# Nanobody substitutions against a VRR-NUC domain-containing protein

The starting design is a 115-residue nanobody (VHH) that sits against helices and loops of its target, a VRR-NUC domain-containing protein, using both its CDR loops and its framework.

Target sequence: MKILEKELEQKLVQGVKRLGGWALKFTSPGQDGVPDRIVMMPGKTYFVEMKAPGEKPRPLQQVVIRRMRRLHQKVFTVDSEEELAKLLQYMLDDQCKIDRRAML

Starting binder: QVQLVESGGGLVQAGGSLRLSCAASGFPDNNYPTYWYRQAPGKEREWVAAIASTGDLTEYADSVKGRFTISRDNAKNTVYLQMNSLKPEDTAVYYCYVYRGREYWGQGTQVTVSA

In silico complex, binder last:
């Protein structure tokens, strides 16, 4: 059940595509420790840090992630296929909750 | 021209079943999720079910879990909603919805469940 970080990241990109979203590499010049990916779904944005199984974000990454969460950003750390599947399900559920009452 | 067309609605007694279809046309592929919504008279539109483009992820509103099943047949560009154990509170116009660059709604199909 061991998966390489690169393979897990590819599964994220494809899973997000199946949900109608777009996963891009995320970088911030001048700020180390930002999450690896920005994921855009219709009306929703997420940040995802990919890790090999059993690895945790580095200390600087943890500080940055906490700051982003204090600003009410959705930030996830994913280190397994099981956690990836839960994240994809969460994004689908989040799409289901978007208020569409203003249609027509 | 992109089009979503719902069908399969009708009048049914409580405890009965219906299968709704959402036929899509005009999209360049089927790489998009599809959602079912419903709107009862005098109420806000509410989400019912969702399915990922390959059918491997589904989700349901709590009020329909265990009674409704969403599925898709990508060869036919069609998504289905199997509705079992229908209740009068399921009475609504049912819409399919897709987001692919913009929002697309079908015109809806009426489901009426009599006591």
């Amino acid at each position: 059940m061991k998966i390489l970080e690169k393979e897990l990241e590819q599964k994220l990109v494809q899973g997000v595509k199946r949900l109608g979203g777009w996963a891009l590499k995320f970088t911030s010049p001048g700020q180390d420790g930002v999450p690896d990916r920005i994921v855009m779904m219709p009306g929703k944005t997420y940040f995802v840090e990919m890790k090999a199984p059993g690895e945790k974000p580095r200390p600087l990454q943890q500080v940055v992630i906490r700051r982003m969460r204090r600003l009410h950003q959705k930030v996830f750390t994913v280190d397994s296929e099981e956690e990836l599947a839960k994240l994809l399900q969460y994004m689908l559920d989040d799409q289901c909750k978007i208020d569409r009452r203003a249609m027509l | 021209q992109v089009q979503l067309v719902e069908s399969g609605g009708g009048l049914v007694q409580a405890g009965g079943s219906l299968r709704l279809s959402c036929a899509a046309s005009g999209f360049p592929d089927n790489n998009y999720p599809t959602y079912w919504y419903r709107q009862a008279p005098g109420k806000e539109r509410e989400w019912v079910a969702a399915i990922a483009s390959t059918g491997d992820l589904t989700e349901y509103a709590d009020s329909v879990k265990g009674r409704f099943t969403i599925s898709r047949d990508n060869a036919k560009n069609t998504v289905y909603l199997q509705m079992n154990s229908l209740k009068p509170e399921d009475t609504a116009v049912y819409y399919c919805y897709v987001y692919r660059g913009r929002e697309y709604w079908g015109q809806g199909t009426q489901v009426t469940v009599s006591a």

Numbering runs sequentially along each chain and follows no antibody scheme. Every structure and outcome here reflects a computed view of the interface, with nothing measured at the bench.

The binder's Pro33, Tyr35, Trp47, Ala50 and Leu57 cover a largely nonpolar patch formed by target Leu19, Leu88, Leu92, Gln95 and Cys96. On one side, CDR2 gathers around target Arg18. On the other, binder Tyr37, Tyr97 and Trp105 meet target Arg100, while binder Glu44 forms a salt bridge with target Arg101.

Each variant is built on and compared with the reference, the best design so far. Its substitutions carry forward only if it becomes the new reference.

## p.Ala50Met and p.Glu59Val

Together, p.Ala50Met and p.Glu59Val in CDR2 are predicted to weaken binding greatly. In the reference, Ala50 rests against target Leu92, and Glu59 lies near the like-charged target Asp93. The variant cannot be placed reliably. Methionine may crowd the interface enough to outweigh any relief of repulsion, but the two effects cannot be separated.

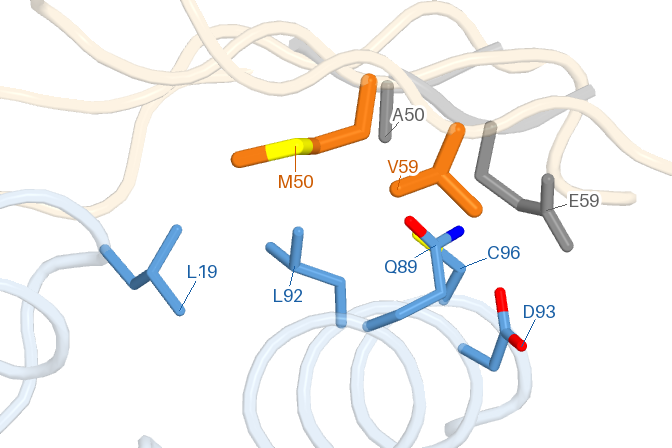
The p.Ala50Met and p.Glu59Val sites near target Leu92, Asp93 and Cys96, with old side chains gray, new ones orange and target residues blue. The close-ups each come from a single predicted structure, whose polar contacts are dashed; the description keeps to bonds found in a majority of the models.

## p.Glu103Trp

The CDR3 substitution p.Glu103Trp comes out behind in the prediction. Binder Glu103 only grazes target Arg100, yet with tryptophan the binding mode becomes uncertain. Added bulk or the loss of a negative charge near the arginine could be responsible.

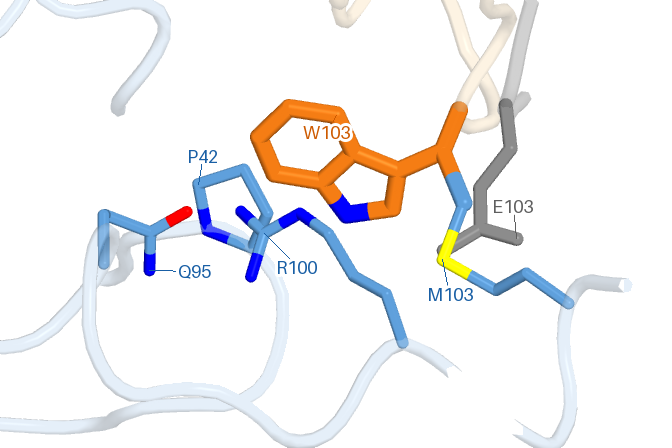
A view of p.Glu103Trp with target Pro42, Gln95, Arg100 and Met103.

## p.Ser53Arg and p.Asp56Tyr

Predicted binding is sharply reduced by p.Ser53Arg with p.Asp56Tyr. Both original CDR2 residues hold target Arg18, Ser53 by hydrogen bonding to its backbone and Asp56 through a salt bridge. No dependable complex emerges, plausibly because the pair removes the arginine's charge partner and sets another positive charge beside it.

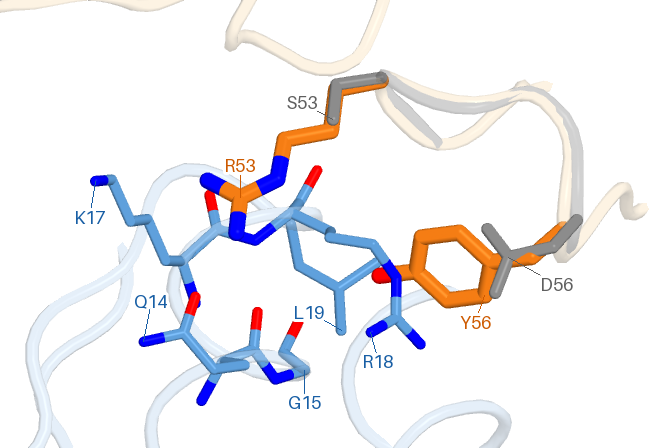
The p.Ser53Arg and p.Asp56Tyr variant overlaid on the reference pose, near target Lys17, Arg18 and Leu19.

## p.Leu57Ile

In CDR2, p.Leu57Ile is predicted to strengthen binding. Leucine contacts target Leu19 and Leu88; isoleucine keeps both and also reaches target Gln89 and Leu92. Binder Tyr35 gains contact with that same Leu92. Branching nearer the backbone appears to fit this leucine-rich surface more closely. This variant becomes the reference.

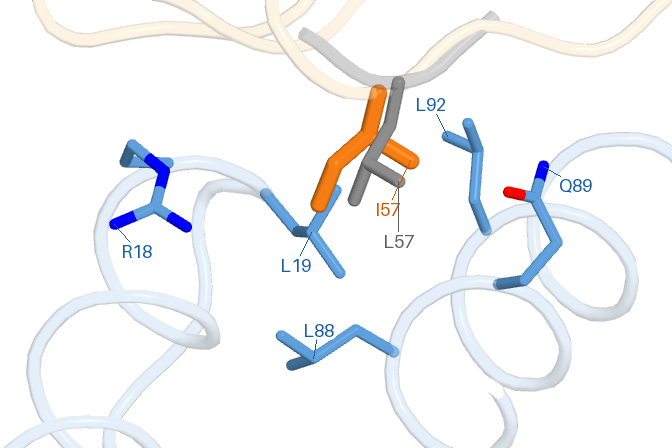
The p.Leu57Ile site among target Leu19, Leu88, Gln89 and Leu92.

## p.Pro33Gln and p.Tyr35His

The CDR1 pair p.Pro33Gln and p.Tyr35His is predicted to be very harmful. Pro33 lies against target Leu19 and Gly20, while Tyr35 spans target Leu92, Gln95 and Cys96. Their replacements have no trustworthy placement. More polar side chains may be a poor match for this mostly hydrophobic area.

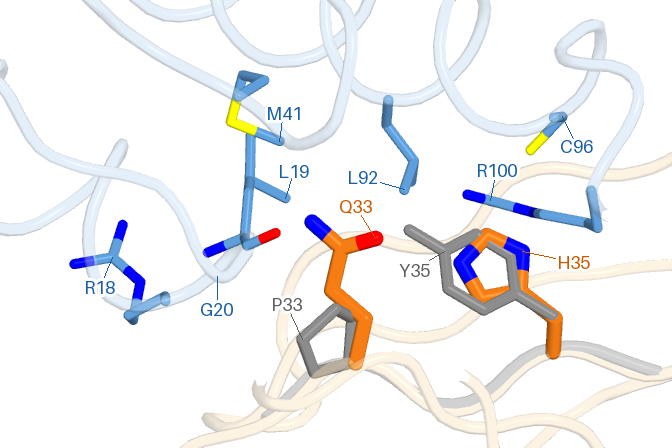
The p.Pro33Gln and p.Tyr35His variant superposed on the reference pose, with target Leu19, Gly20, Leu92 and Cys96.

## p.Ala50Arg and p.Tyr97Ser

With p.Ala50Arg and p.Tyr97Ser, the design falls far behind in the prediction. Binder Ala50 touches target Leu92, and Tyr97 in CDR3 leans on target Arg100. The variant finds no clear seat. Arginine may force a large charged group into a small nonpolar space, while serine offers little in place of the aromatic ring.

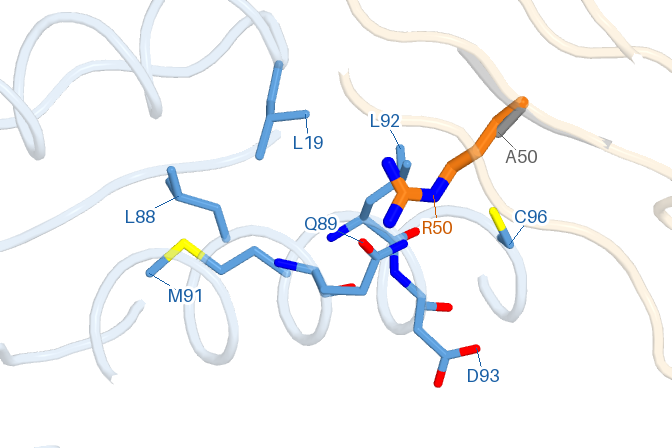
The p.Ala50Arg site, overlaid on the reference pose, near target Leu92, Asp93 and Cys96.

## p.Tyr35Leu and p.Tyr97His

Combining p.Tyr35Leu with p.Tyr97His is predicted to weaken binding severely. The reference's tyrosines cover target Leu92, Gln95, Cys96 and Arg100 between them, and without them the pose is unresolved. Both replacements are smaller, so lost packing is a reasonable explanation, though neither is tested alone.

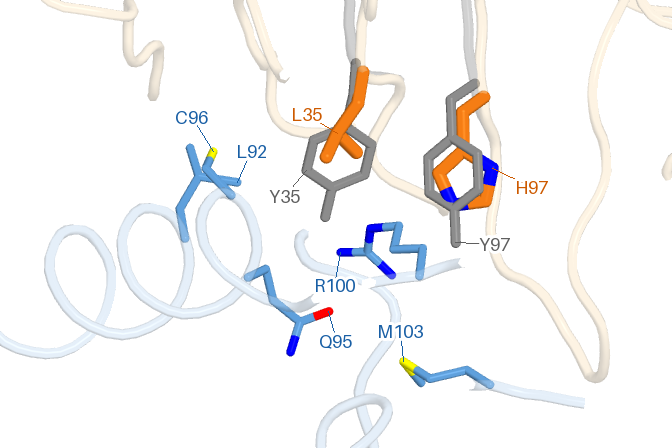
A view of p.Tyr35Leu and p.Tyr97His with target Leu92, Gln95, Cys96 and Arg100.

## p.Tyr35Val and p.Ile57Ala

Predicted binding drops steeply with p.Tyr35Val and p.Ile57Ala. Binder Tyr35 and Ile57 both reach target Leu92 and cover much of the surface around it. Shortening them probably leaves that patch poorly filled, although the variant's placement is too uncertain to show this.

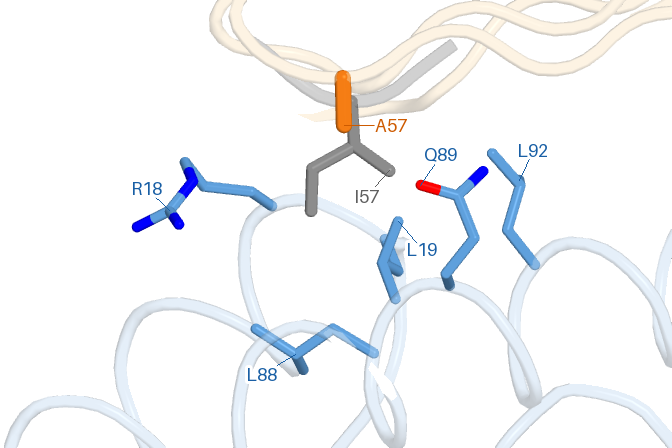
The p.Ile57Ala site, superposed on the reference pose, with target Leu19, Leu88, Gln89 and Leu92.

## p.Pro33Ile and p.Ile57Arg

Together, p.Pro33Ile and p.Ile57Arg are predicted to strengthen binding greatly. Where Pro33 touches target Leu19 and Gly20, Ile33 spans target Leu19, Leu92 and Gln95. Binder Arg57 keeps only target Leu88 from isoleucine's contacts, but adds a hydrogen bond to the backbone of target Ala85.

Elsewhere, binder Asn31 settles against target Lys17 and Arg18. Binder Tyr35 and Ala50 ease away from target Leu92, and binder Ser53 loses its backbone-to-backbone hydrogen bond with target Arg18. Ile33 may take over the hydrophobic patch while Arg57 secures its edge, but the gain belongs to the pair. Both carry forward in the new reference.

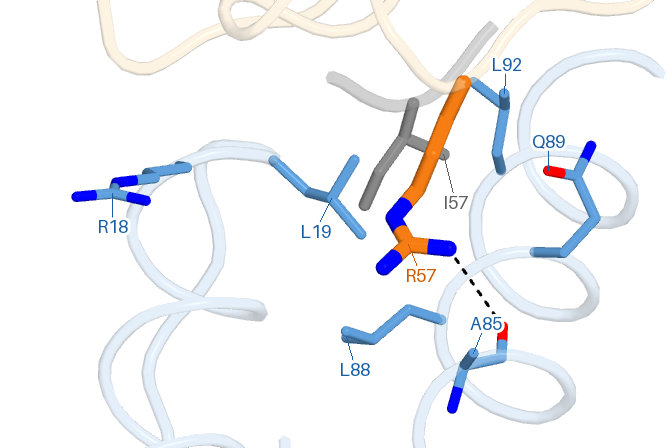
The p.Ile57Arg site with target Ala85, Leu88, Gln89 and Leu92.

## p.Glu103Ser

On its own, p.Glu103Ser is predicted to be highly harmful. Binder Glu103 now merely brushes target Met103 and Leu104, so direct contacts do not explain why the serine variant lacks a reliable pose. Longer-range attraction to the target's arginine-bearing loop is one possibility, consistent with the tryptophan result.

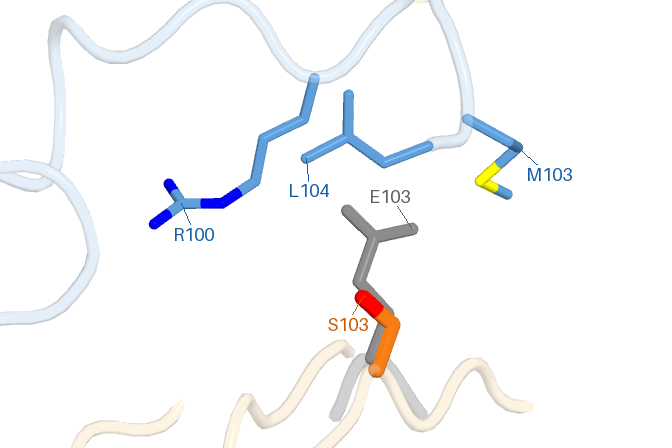
The p.Glu103Ser variant overlaid on the reference pose, beside target Arg100, Met103 and Leu104.

## p.Ala50Val and p.Tyr99Thr

The variant with p.Ala50Val and p.Tyr99Thr comes out far behind in the prediction. Binder Ala50 lightly touches target Leu92 and Cys96, and Tyr99 in CDR3 rests on target Pro42. No convincing arrangement is found for the replacements. Valine may be too bulky, or threonine may forfeit a favorable pairing of aromatic ring and proline.

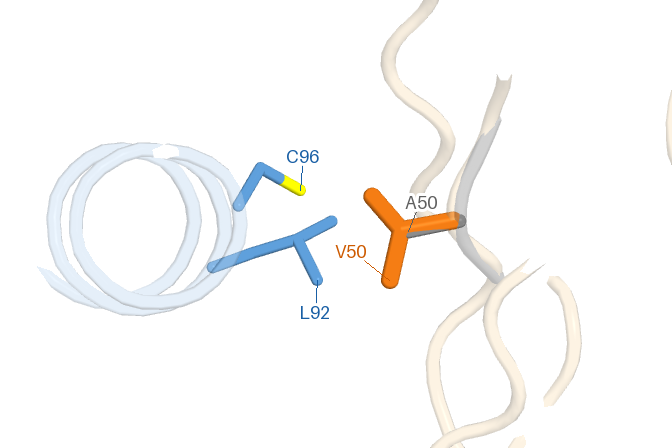
The p.Ala50Val site, superposed on the reference pose, with target Leu92 and Cys96.

## p.Ile33Leu and p.Arg57Leu

Predicted binding is essentially unchanged by p.Ile33Leu with p.Arg57Leu. Like isoleucine, Leu33 contacts target Leu19, Leu92 and Gln95. Leu57 gives up the hydrogen bond to target Ala85 and lies against target Leu88 and Gln89. Binder Tyr37 loses its packing with target Arg100, and binder Glu44 its packing and salt bridge with target Arg101. These changes seem tolerable together, but the reference keeps Ile33 and Arg57.

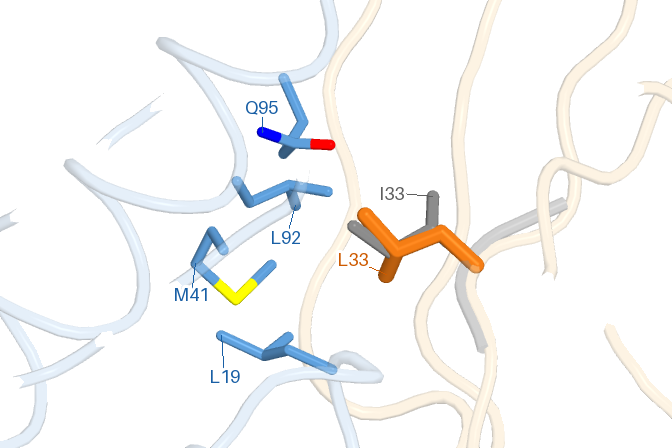
A view of p.Ile33Leu with target Leu19, Met41, Leu92 and Gln95.

## p.Asn31Ile and p.Arg57Leu

Pairing p.Asn31Ile with p.Arg57Leu is predicted to weaken binding. In CDR1, Ile31 meets target Lys17 and Arg18 just as asparagine does. Leu57 retains target Leu88 but loses the hydrogen bond to target Ala85. That loss may contribute, as may placing a nonpolar side chain beside charged residues.

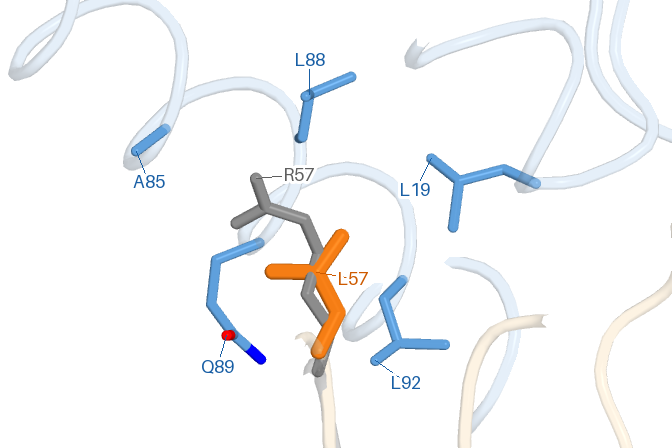
The p.Arg57Leu site near target Ala85, Leu88 and Gln89.

## p.Tyr35Phe

The substitution p.Tyr35Phe greatly reduces predicted binding. Phenylalanine preserves the contacts with target Gln95 and Cys96 but no longer reaches target Arg100. Only the hydroxyl is removed, which suggests that tyrosine's polar tip matters here, even though no hydrogen bond is identified for it.

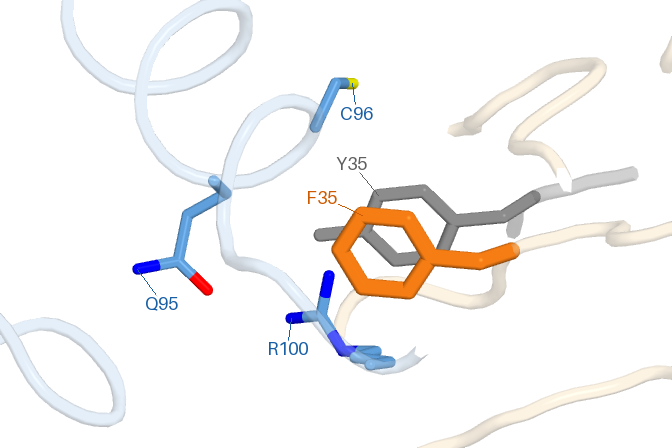
A view of p.Tyr35Phe with target Gln95, Cys96 and Arg100.

## p.Tyr32Asp and p.Glu103Phe

A large loss of binding is predicted for p.Tyr32Asp with p.Glu103Phe. Tyr32 in CDR1 skims target Arg18, Leu19 and Gly20, and binder Glu103 makes similarly faint contact with target Met103 and Leu104. Such contacts say little about why the pose becomes uncertain, though the result agrees with the earlier replacements of this glutamate.

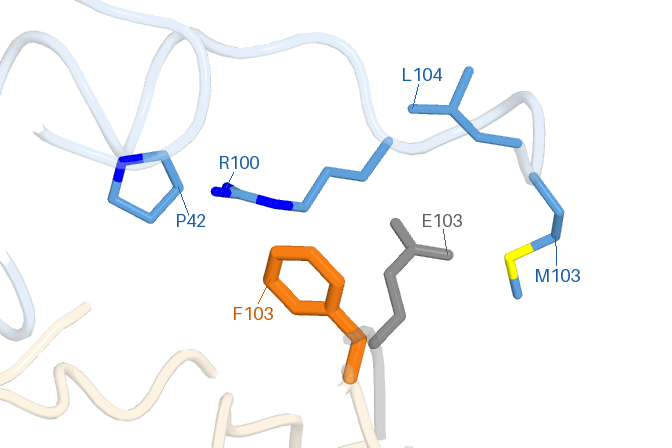
The p.Glu103Phe site, overlaid on the reference pose, with target Pro42, Arg100, Met103 and Leu104.

## p.Asn31Ile

Made alone, p.Asn31Ile is predicted to be very harmful. Asn31 lies against target Lys17 and Arg18, whereas Ile31 contacts target Leu92, and binder Glu44 loses its packing and salt bridge with target Arg101. The hydrophobic side chain may draw the binder out of register. Alongside p.Arg57Leu, however, it keeps its neighbors and the loss is smaller, so the effect seems to depend on context.

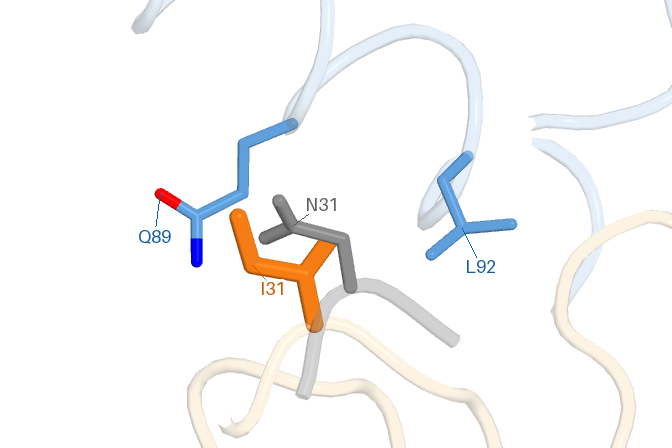
The p.Asn31Ile site near target Gln89 and Leu92, with the reference binder overlaid on the new pose.

## p.Glu59Tyr and p.Tyr97Glu

With p.Glu59Tyr and p.Tyr97Glu, predicted binding is much reduced. The binder adopts a different pose. Glu59 sits against target Asp93, while Tyr59 contacts target Cys96 and Lys97. At binder position 97, a salt bridge to target Arg100 replaces tyrosine's hydrogen bond and packing. Better charge pairing apparently fails to make up for the altered fit.

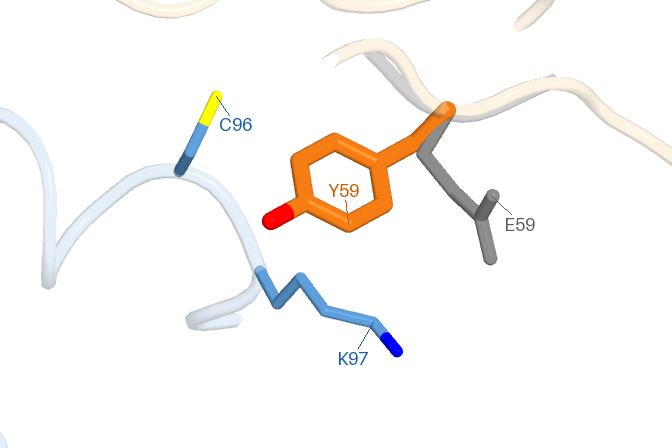
The p.Glu59Tyr site near target Cys96 and Lys97, with the reference binder superposed on the new pose.

## p.Tyr99Ile and p.Glu103Phe

The CDR3 pair p.Tyr99Ile and p.Glu103Phe lands far behind in the prediction. It removes the ring that lies on target Pro42 and the acid near target Met103 and Leu104, and it yields no well-defined complex. Losing the glutamate could suffice, so the cost of replacing binder Tyr99 remains unclear.

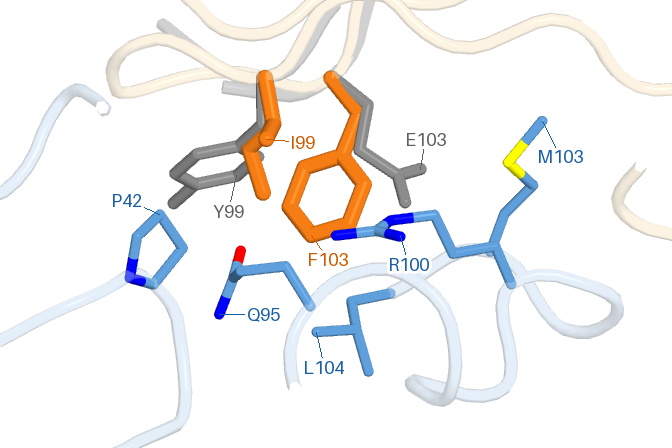
The p.Tyr99Ile and p.Glu103Phe variant overlaid on the reference pose, with target Pro42, Arg100, Met103 and Leu104.

## The resulting design: p.Pro33Ile and p.Leu57Arg

The best design differs from the start by p.Pro33Ile and p.Leu57Arg, and its predicted binding is greatly improved.

Final binder: QVQLVESGGGLVQAGGSLRLSCAASGFPDNNYITYWYRQAPGKEREWVAAIASTGDRTEYADSVKGRFTISRDNAKNTVYLQMNSLKPEDTAVYYCYVYRGREYWGQGTQVTVSA

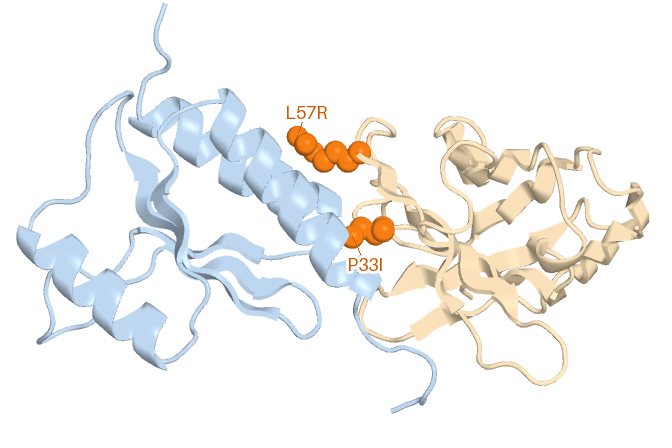
The whole final complex, with the target pale blue, the binder pale orange and the side chains from p.Pro33Ile and p.Leu57Arg as orange spheres.

## What this target wants from a binder

The predictions favor hydrophobic cover over target Leu19 and Leu92, supplied by isoleucine or leucine at binder position 33. At binder position 57, they favor a side chain that reaches target Leu88. Isoleucine outperforms leucine in the starting context, arginine works alongside Ile33, and leucine does comparably alongside Leu33.

Around that patch, the confidently modelled final interface relies on aromatic and polar groups. Binder Tyr35, Tyr37 and Tyr97 converge on target Arg100, and even phenylalanine is a poor substitute at 35. Binder Trp47, Tyr99 and Trp105 cover target Cys96, Pro42 and Met103, respectively. Binder Asn31 and Ser53 meet target Arg18, the backbone of binder Thr58 hydrogen bonds to target Gln89, and binder Glu44 pairs with target Arg101.

In the binder, the predictions argue against isoleucine at 31 and against replacing Tyr35 or Glu103, however slight the glutamate's contacts look. They also favor keeping Ala50 small and retaining Ser53, Asp56, Tyr97 and Tyr99, although that evidence comes only from paired substitutions.